# Nanobody changes against a Digenea prefoldin subunit

Target, a prefoldin subunit from Digenea: MSADPEVKRAIEAHRQQTIVANQQINILNAQLEALTMKHRRSELVEQELKALPTETVVYKALGRMFLRKSVNTITEDILKERLIIDNNMETLKVKICSLQKNKEAVSSNLSESKEALRELLSSKQQA

Starting nanobody, numbered sequentially along the chain: QVQLQESGGGLVQAGGSLRLSCAASGRTFSQYVMGWFRQAPGKEREFVATVNTFGTKTVYADFVKGRFTLSRDNAKNMVYLQMNSLKPEDTAVYYCGALDPFLATLLFGGYQYWGQGTQVTVSS

Here is the predicted structure of the unmutated complex.
């Protein structure tokens, strides 16, 4: 089948949309992996703190300063931070899923448009 | 931005129960991590509980020890704190707060919006 210029432009537009969507998905996946690693490290730190006596004093770094905190206070801080990490991980997963569904819908719509155009061109050739 | 209004405070005997409510108005309540804090006279405001945007995970301060339950209803823009087995030490003004979780990861993560507070008094 010789290629219609409109079909070629539609195929190229679909290819560009797919490339952009894949680039966006890759960026979000990289962010999700970074948050997953932070989450894992948070769990390991909590495990280490639980092995200490509850009266143990721990110092938390703030730049050049150290804050004296109890094990319970540091544990509470870690749990609050992890809740935020979890929230952002779930939000990224939802965005990735949405982008994947949109990409599939665009591909399906393009295939239907190509078929409709092909049929139109075939009927014009008979005339 | 969101506006918060607490209710449900009052006077209760030790061992009793109260349910605090936080009504939210404004855009996109479901995008905020929600929390409860309290402040007794002469003391600093302290963390009580927080719940993620989806309502699926909670964190409680150590002193809660299973006595309080935090929940949210995103359809009604409401947050609830069920407080059981109340002690005189729980006497405080209780504040509802809202936090944008993506801004919290960029900055030092303070809650950005606060209600006016509701008084809880627990008598012995």
């Amino acid at each position: 089948m010789s290629a219609d210029p409109e079909v070629k432009r539609a195929i190229e537009a679909h290819r560009q949309q797919t490339i952009v969507a894949n680039q966006q998905i890759n960026i979000l996946n990289a962010q999700l992996e970074a948050l997953t690693m932070k989450h894992r490290r948070s769990e390991l730190v909590e495990q280490e703190l639980k092995a200490l006596p509850t009266e143990t004093v721990v110092y938390k770094a703030l730049g050049r300063m150290f804050l004296r905190k109890s094990v319970n206070t540091i544990t509470e801080d870690i749990l609050k931070e992890r809740l935020i990490i979890d929230n952002n991980m779930e939000t990224l997963k939802v965005k990735i899923c949405s982008l994947q569904k949109n990409k599939e819908a665009v591909s399906s719509n393009l295939s239907e448009s190509k078929e409709a155009l092909r049929e139109l061109l075939s009927s014009k050739q008979q005339a | 931005q969101v506006q918060l209004q607490e209710s449900g405070g009052g006077l209760v005997q030790a061992g009793g129960s109260l349910r605090l409510s936080c009504a939210a108005s404004g855009r996109t309540f479901s995008q905020y991590v929600m929390g409860w804090f309290r402040q007794a006279p002469g003391k600093e405001r302290e963390f009580v509980a927080t719940v993620n945007t989806f309502g699926t995970k909670t964190v409680y301060a150590d002193f809660v020890k299973g006595r309080f339950t935090l929940s949210r209803d995103n359809a009604k823009n409401m947050v609830y704190l069920q407080m059981n087995s109340l002690k005189p030490e729980d006497t405080a003004v209780y504040y509802c707060g809202a936090l944008d979780p993506f801004l919290a990861t960029l900055l030092f993560g303070g809650y950005q919006y606060w209600g006016q507070g509701t008084q809880v008094t627990v008598s012995s």

Nothing here is measured in a lab: every structure and every effect on binding is a computed prediction.

## Candidate 1

The starting design, serving as the template, receives F54L+P101Y+F102W. In CDR2, F54 rests against target E90; in CDR3, P101 grazes target I84, N87 and N88, and F102 lies on target N88 and T91. Together, the changes are predicted to impair binding severely. No reliable pose emerges. Two larger rings may crowd the target helix, but the three effects cannot be separated.

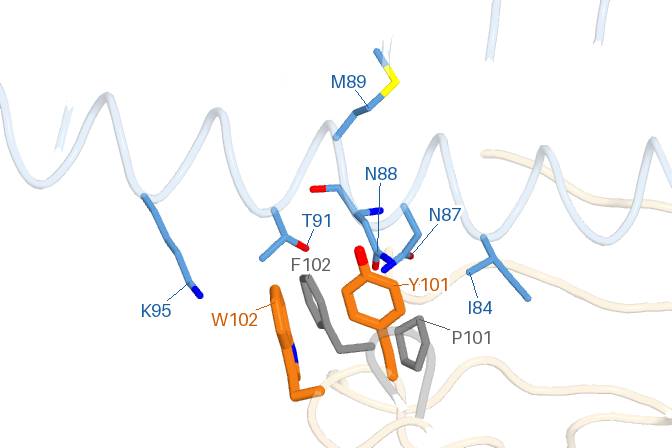
P101Y and F102W overlaid on the template's pose near target I84, N87, N88 and T91, with old side chains gray, new ones orange and target residues blue. Here and below, any dashes link polar atoms that lie close in one sampled model; the text goes by what most predictions agree on, which may be fewer bonds.

## Candidate 2

V33M+T50K+T53V alters CDR1 and CDR2. V33 sits against target L83, T50 brushes that leucine, and T53 hydrogen-bonds to target N87. The set appears strongly detrimental to predicted binding, and the complex is too uncertain to read. Placing a charge beside a leucine or losing the threonine hydroxyl could each contribute.

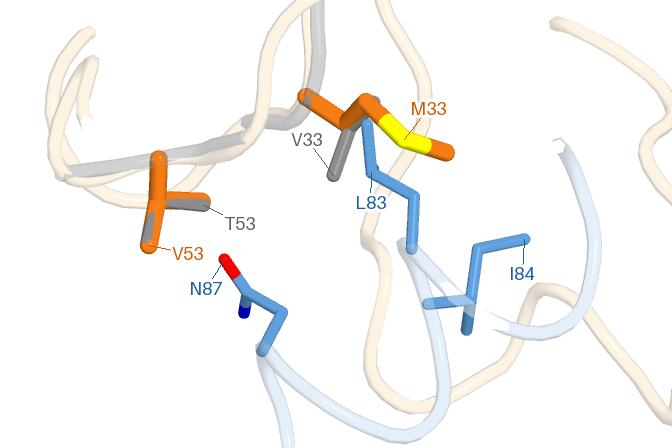
T53V and V33M overlaid on the template's pose, with target L83, I84 and N87.

## Candidate 3

In F54P+T58S+A104V, the ring on target E90 is replaced, along with two residues at the fringe: T58 near target L83 and A104 near target I84. Relative to the template, the combination is likely very detrimental to modelled binding. It finds no dependable placement. Proline removes an aromatic surface and constrains CDR2, though it may not be solely responsible.

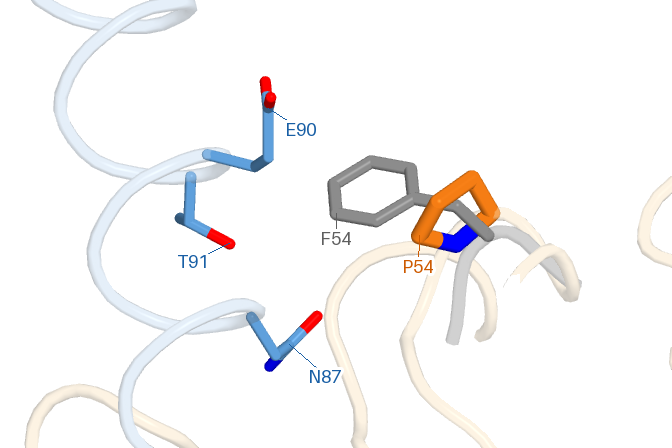
F54P beside target N87, E90 and T91.

## Candidate 4

N52S shortens a CDR2 residue that lies against target L83 and N87. Introduced alone, it sharply impairs predicted binding, leaving the pose unresolved. Serine is still polar, so the reach or shape of the asparagine amide probably matters.

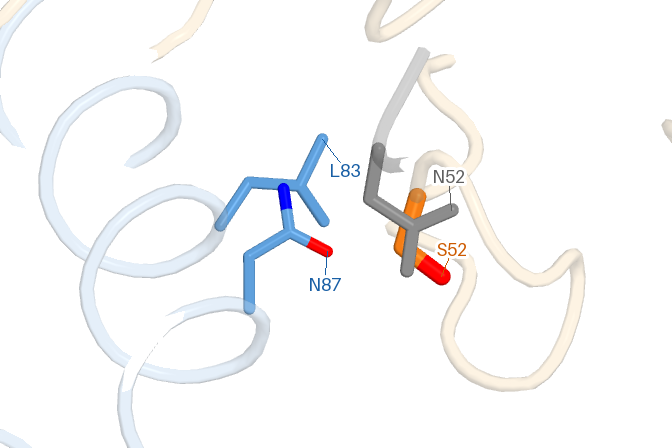
N52S with target L83 and N87.

## Candidate 5

L99E puts an acid in place of a CDR3 leucine that contacts target I84. The change appears beneficial to computed binding and enters the template. E99 only skims that isoleucine, while binder V33, P101 and A104 now pack against it. With no salt bridge evident, the gain may come from removing the leucine and letting its neighbours settle.

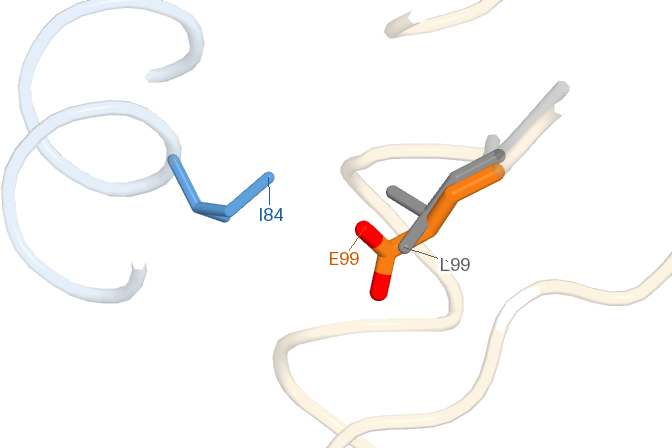
L99E next to target I84.

## Candidate 6

P101T replaces the CDR3 proline, which now rests on target I84 and makes a backbone hydrogen bond to target N88. Compared with the template, it is expected to be highly detrimental to binding. No trustworthy pose forms. The proline ring plausibly supplies both a nonpolar contact and the loop geometry for that bond.

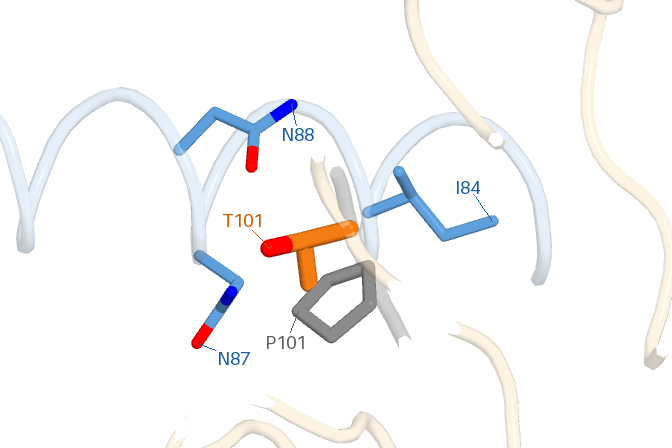
P101T among target I84, N87 and N88.

## Candidate 7

V33I adds one carbon to the CDR1 side chain lying against target L83 and I84. It has essentially no predicted effect on binding, so the template keeps valine. I33 touches the same pair, while binder P101 loses its packing on target I84. This nonpolar patch seems to accept either branched residue without rewarding extra bulk.

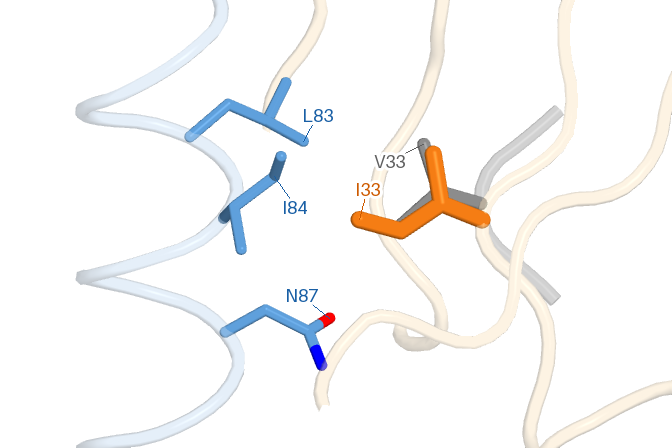
V33I with target L83, I84 and N87.

## Candidate 8

T53L swaps out the CDR2 threonine that sits against target N87 and hydrogen-bonds to it through both side chain and backbone. The change appears very damaging to modelled binding, and the nanobody cannot be placed with confidence. Leucine is larger and has no hydroxyl, which likely makes it a poor partner for the target's amide.

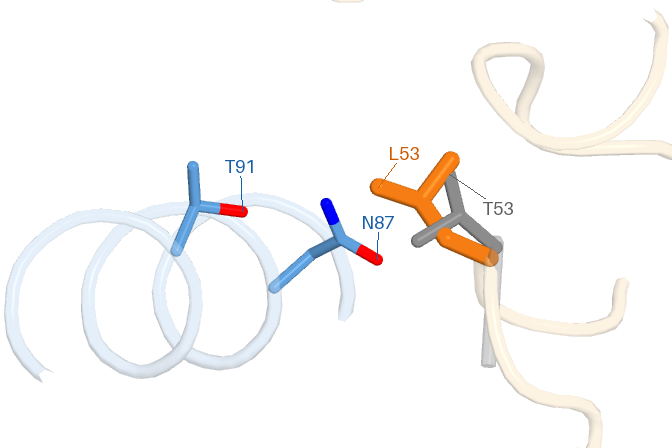
T53L overlaid on the template's pose, near target N87 and T91.

## Candidate 9

E99V+L106A+L107Y reworks CDR3. E99 lightly contacts target I84, and neither leucine touches the target consistently. Relative to the template, the set is likely beneficial for predicted binding, and all three changes carry forward. V99 has no persistent contact, A106 grazes target E81, and Y107 lies against target L62. The tyrosine may extend the interface, but no change can be credited individually. The acid at binder position 99 is evidently dispensable in this combination.

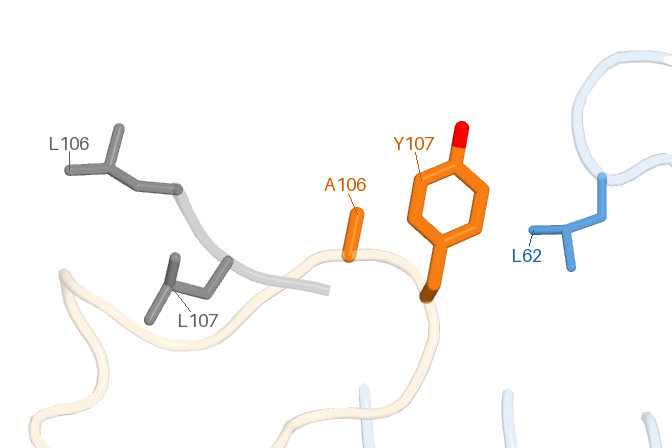
L107Y and L106A with target L62, the old binder overlaid on the new pose.

## Candidate 10

V51I+T58F+P101L enlarges two CDR2 residues that only brush target L83 and replaces the proline contacting target I84 and N88. In this binder, the changes greatly impair computed binding. No credible pose results. Losing the proline is a reasonable suspect given P101T, although the added CDR2 bulk may also count.

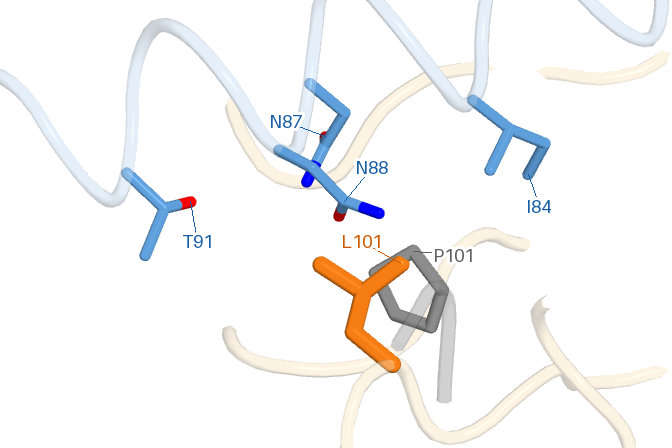
P101L overlaid on the template's pose, with target I84, N87, N88 and T91.

## Candidate 11

F54Y adds a hydroxyl to the CDR2 ring resting on target E90. It appears beneficial to predicted binding and joins the template. Y54 lies against target N87 and E90 and hydrogen-bonds to both the backbone and side chain of target T91. Elsewhere, binder A106 gains packing on target I84, and binder Y107 on target L35 and E81. Tyrosine probably suits this polar stretch of helix because it keeps the flat ring while adding an anchor at its tip.

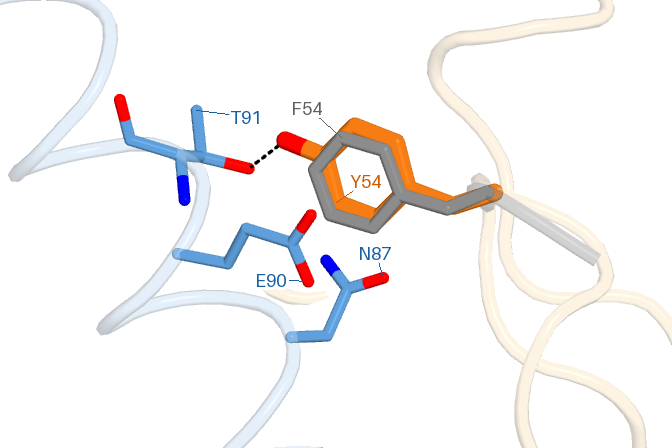
F54Y beside target N87, E90 and T91.

## Candidate 12

Y54E puts a carboxylate in place of the ring that contacts target N87 and E90 and bonds to target T91. Against the template, this is likely very detrimental to computed binding. The pose becomes indeterminate. Glutamate gives up the aromatic face and may also be repelled by target E90.

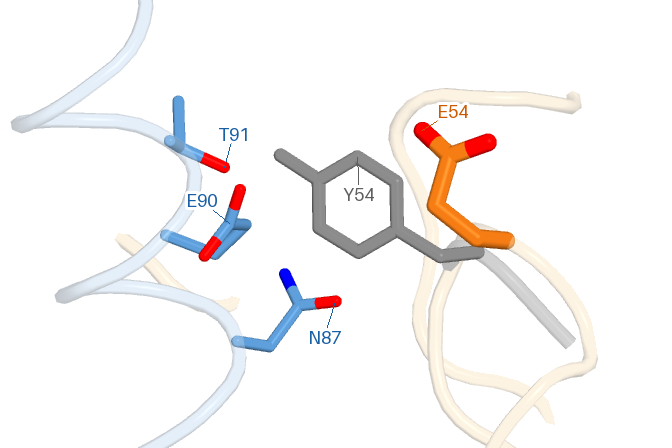
Y54E with target N87, E90 and T91.

## Candidate 13

Y54I replaces the same tyrosine, on target N87, E90 and T91, with a branched aliphatic residue. The change is predicted to weaken binding greatly, and no clear docking position emerges. Since phenylalanine supports a pose here, ring shape and reach seem to matter more than hydrophobicity alone.

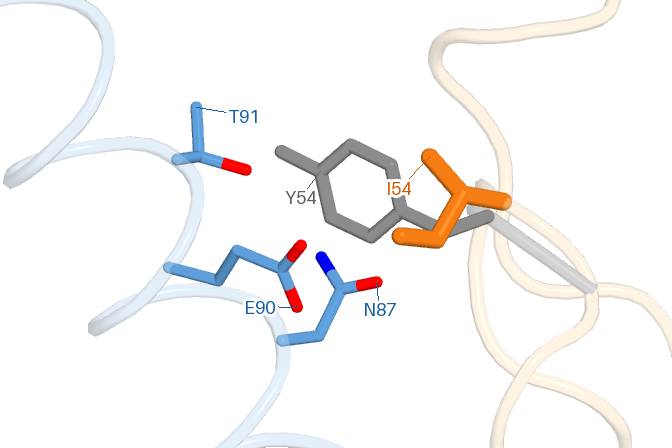
Y54I overlaid on the template's pose, beside target N87, E90 and T91.

## Candidate 14

T53H+V59A+Y107Q changes three contact residues. T53 bonds to target N87, and V59 in CDR2 covers target L79, K80 and L83. Y107 now spans target L35, K38, E81, I84 and I85, with a hydrogen bond to target N88. The trio appears strongly detrimental to modelled binding and yields no usable pose. Reduced packing surface at binder positions 59 and 107 could contribute, as could losing the threonine.

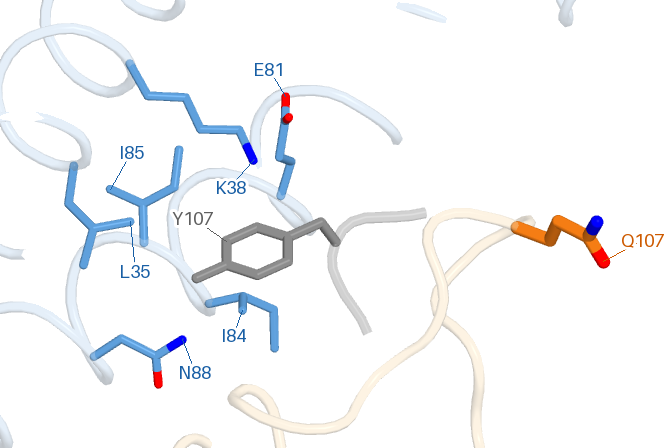
Y107Q overlaid on the template's pose, among target L35, K38, E81, I84, I85 and N88.

## Candidate 15

N52Q+F102W+Y107H lengthens the amide on target L83 and N87, enlarges the ring on target N88, T91 and L92, and shrinks the ring reaching target L35 and I85. Relative to the template, a large loss of binding is expected. The complex has no convincing geometry. Each change keeps some of the original chemistry, so size may matter at one or more of these sites.

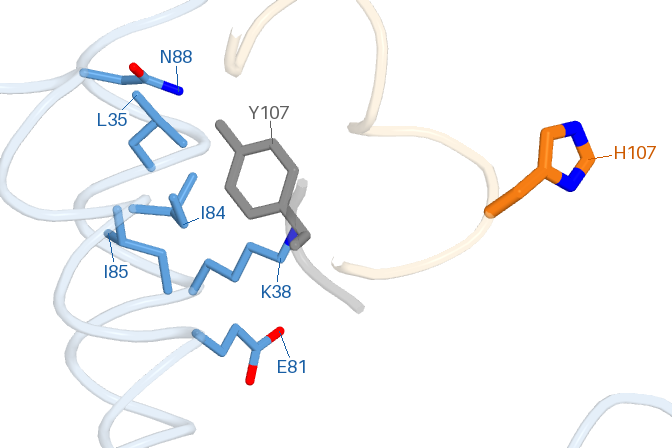
Y107H overlaid on the template's pose, with target L35, K38, E81, I84, I85 and N88.

## Candidate 16

T53P places proline where threonine makes side-chain and backbone hydrogen bonds to target N87. On its own, it severely impairs predicted binding, with the pose left uncertain. Like leucine, proline lacks the hydroxyl, and it may also distort the backbone facing the target.

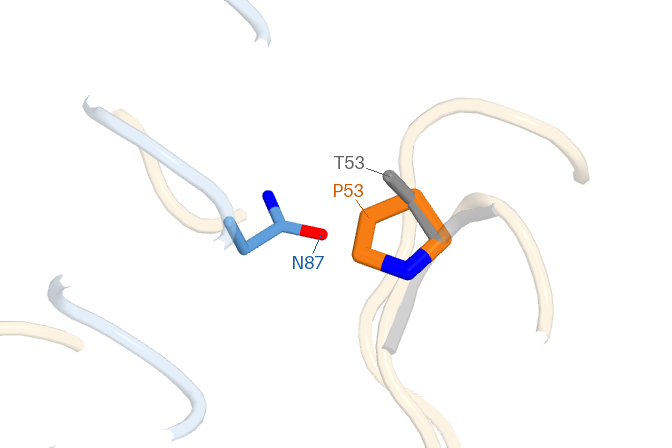
T53P overlaid on the template's pose, next to target N87.

## Candidate 17

T53Y+K57W+Y107S replaces the threonine bonded to target N87, the CDR2 lysine forming a salt bridge with target D86, and the tyrosine spread between target L35 and N88. The combination appears highly detrimental to computed binding. No well-defined pose remains. Tryptophan cannot pair charges, serine covers little surface, and tyrosine may be too large at binder position 53, but their shares are unknown.

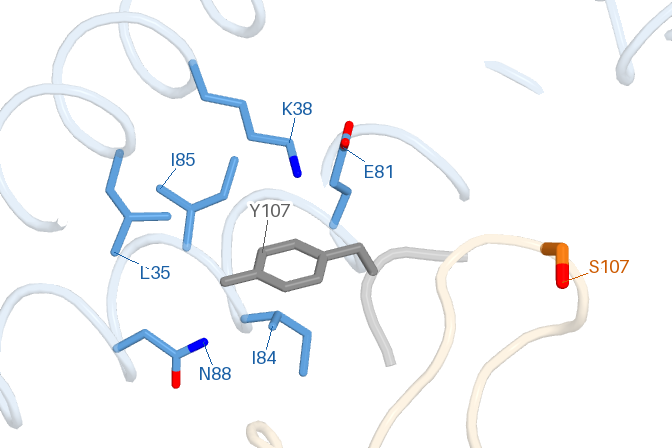
Y107S overlaid on the template's pose, near target L35, K38, E81, I84, I85 and N88.

## The resulting design

The best design is candidate 11, which differs from the start by F54Y+L99V+L106A+L107Y. It is predicted to bind far better than the starting nanobody, with moderate confidence in the modelled interface.

Final sequence: QVQLQESGGGLVQAGGSLRLSCAASGRTFSQYVMGWFRQAPGKEREFVATVNTYGTKTVYADFVKGRFTLSRDNAKNMVYLQMNSLKPEDTAVYYCGAVDPFLATAYFGGYQYWGQGTQVTVSS

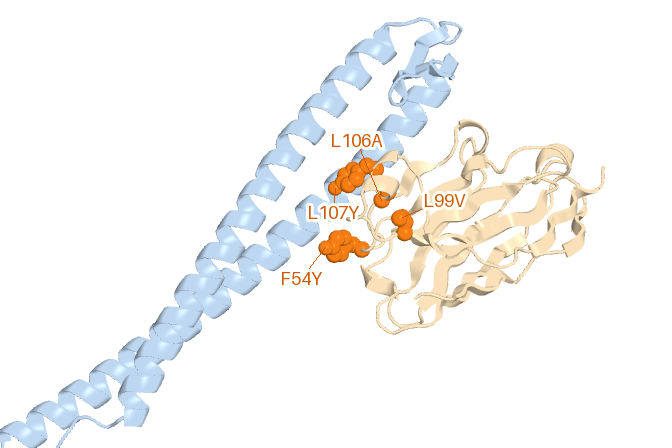
The whole final complex, with the target pale blue, the binder pale orange and side chains that differ from the start as orange spheres.

## What this target wants from a binder

The predictions favor a binder that follows the target helix from E76 to L92, matching its nonpolar patches and polar side chains in turn. On the nonpolar side, binder V33, V59, P101 and A106 cover target L79, L83 and I84 with compact side chains; isoleucine serves about as well at position 33. Framework F47 lies on target E76 and K80, and binder F102 on target N88, T91 and L92.

On the polar side, single changes support keeping binder N52 and T53 against target N87, and the proline at 101 that bonds to target N88. Binder position 54 favors an aromatic ring, preferably tyrosine for its bonds to target T91. Binder K57 pairs with target D86, and Y107 reaches across to target L35 and K38, though neither is tested alone. Binder position 99 needs no direct contact.

The predictions argue against shortening binder N52, replacing T53 with leucine or proline, giving up P101, or putting an acidic or aliphatic side chain at position 54.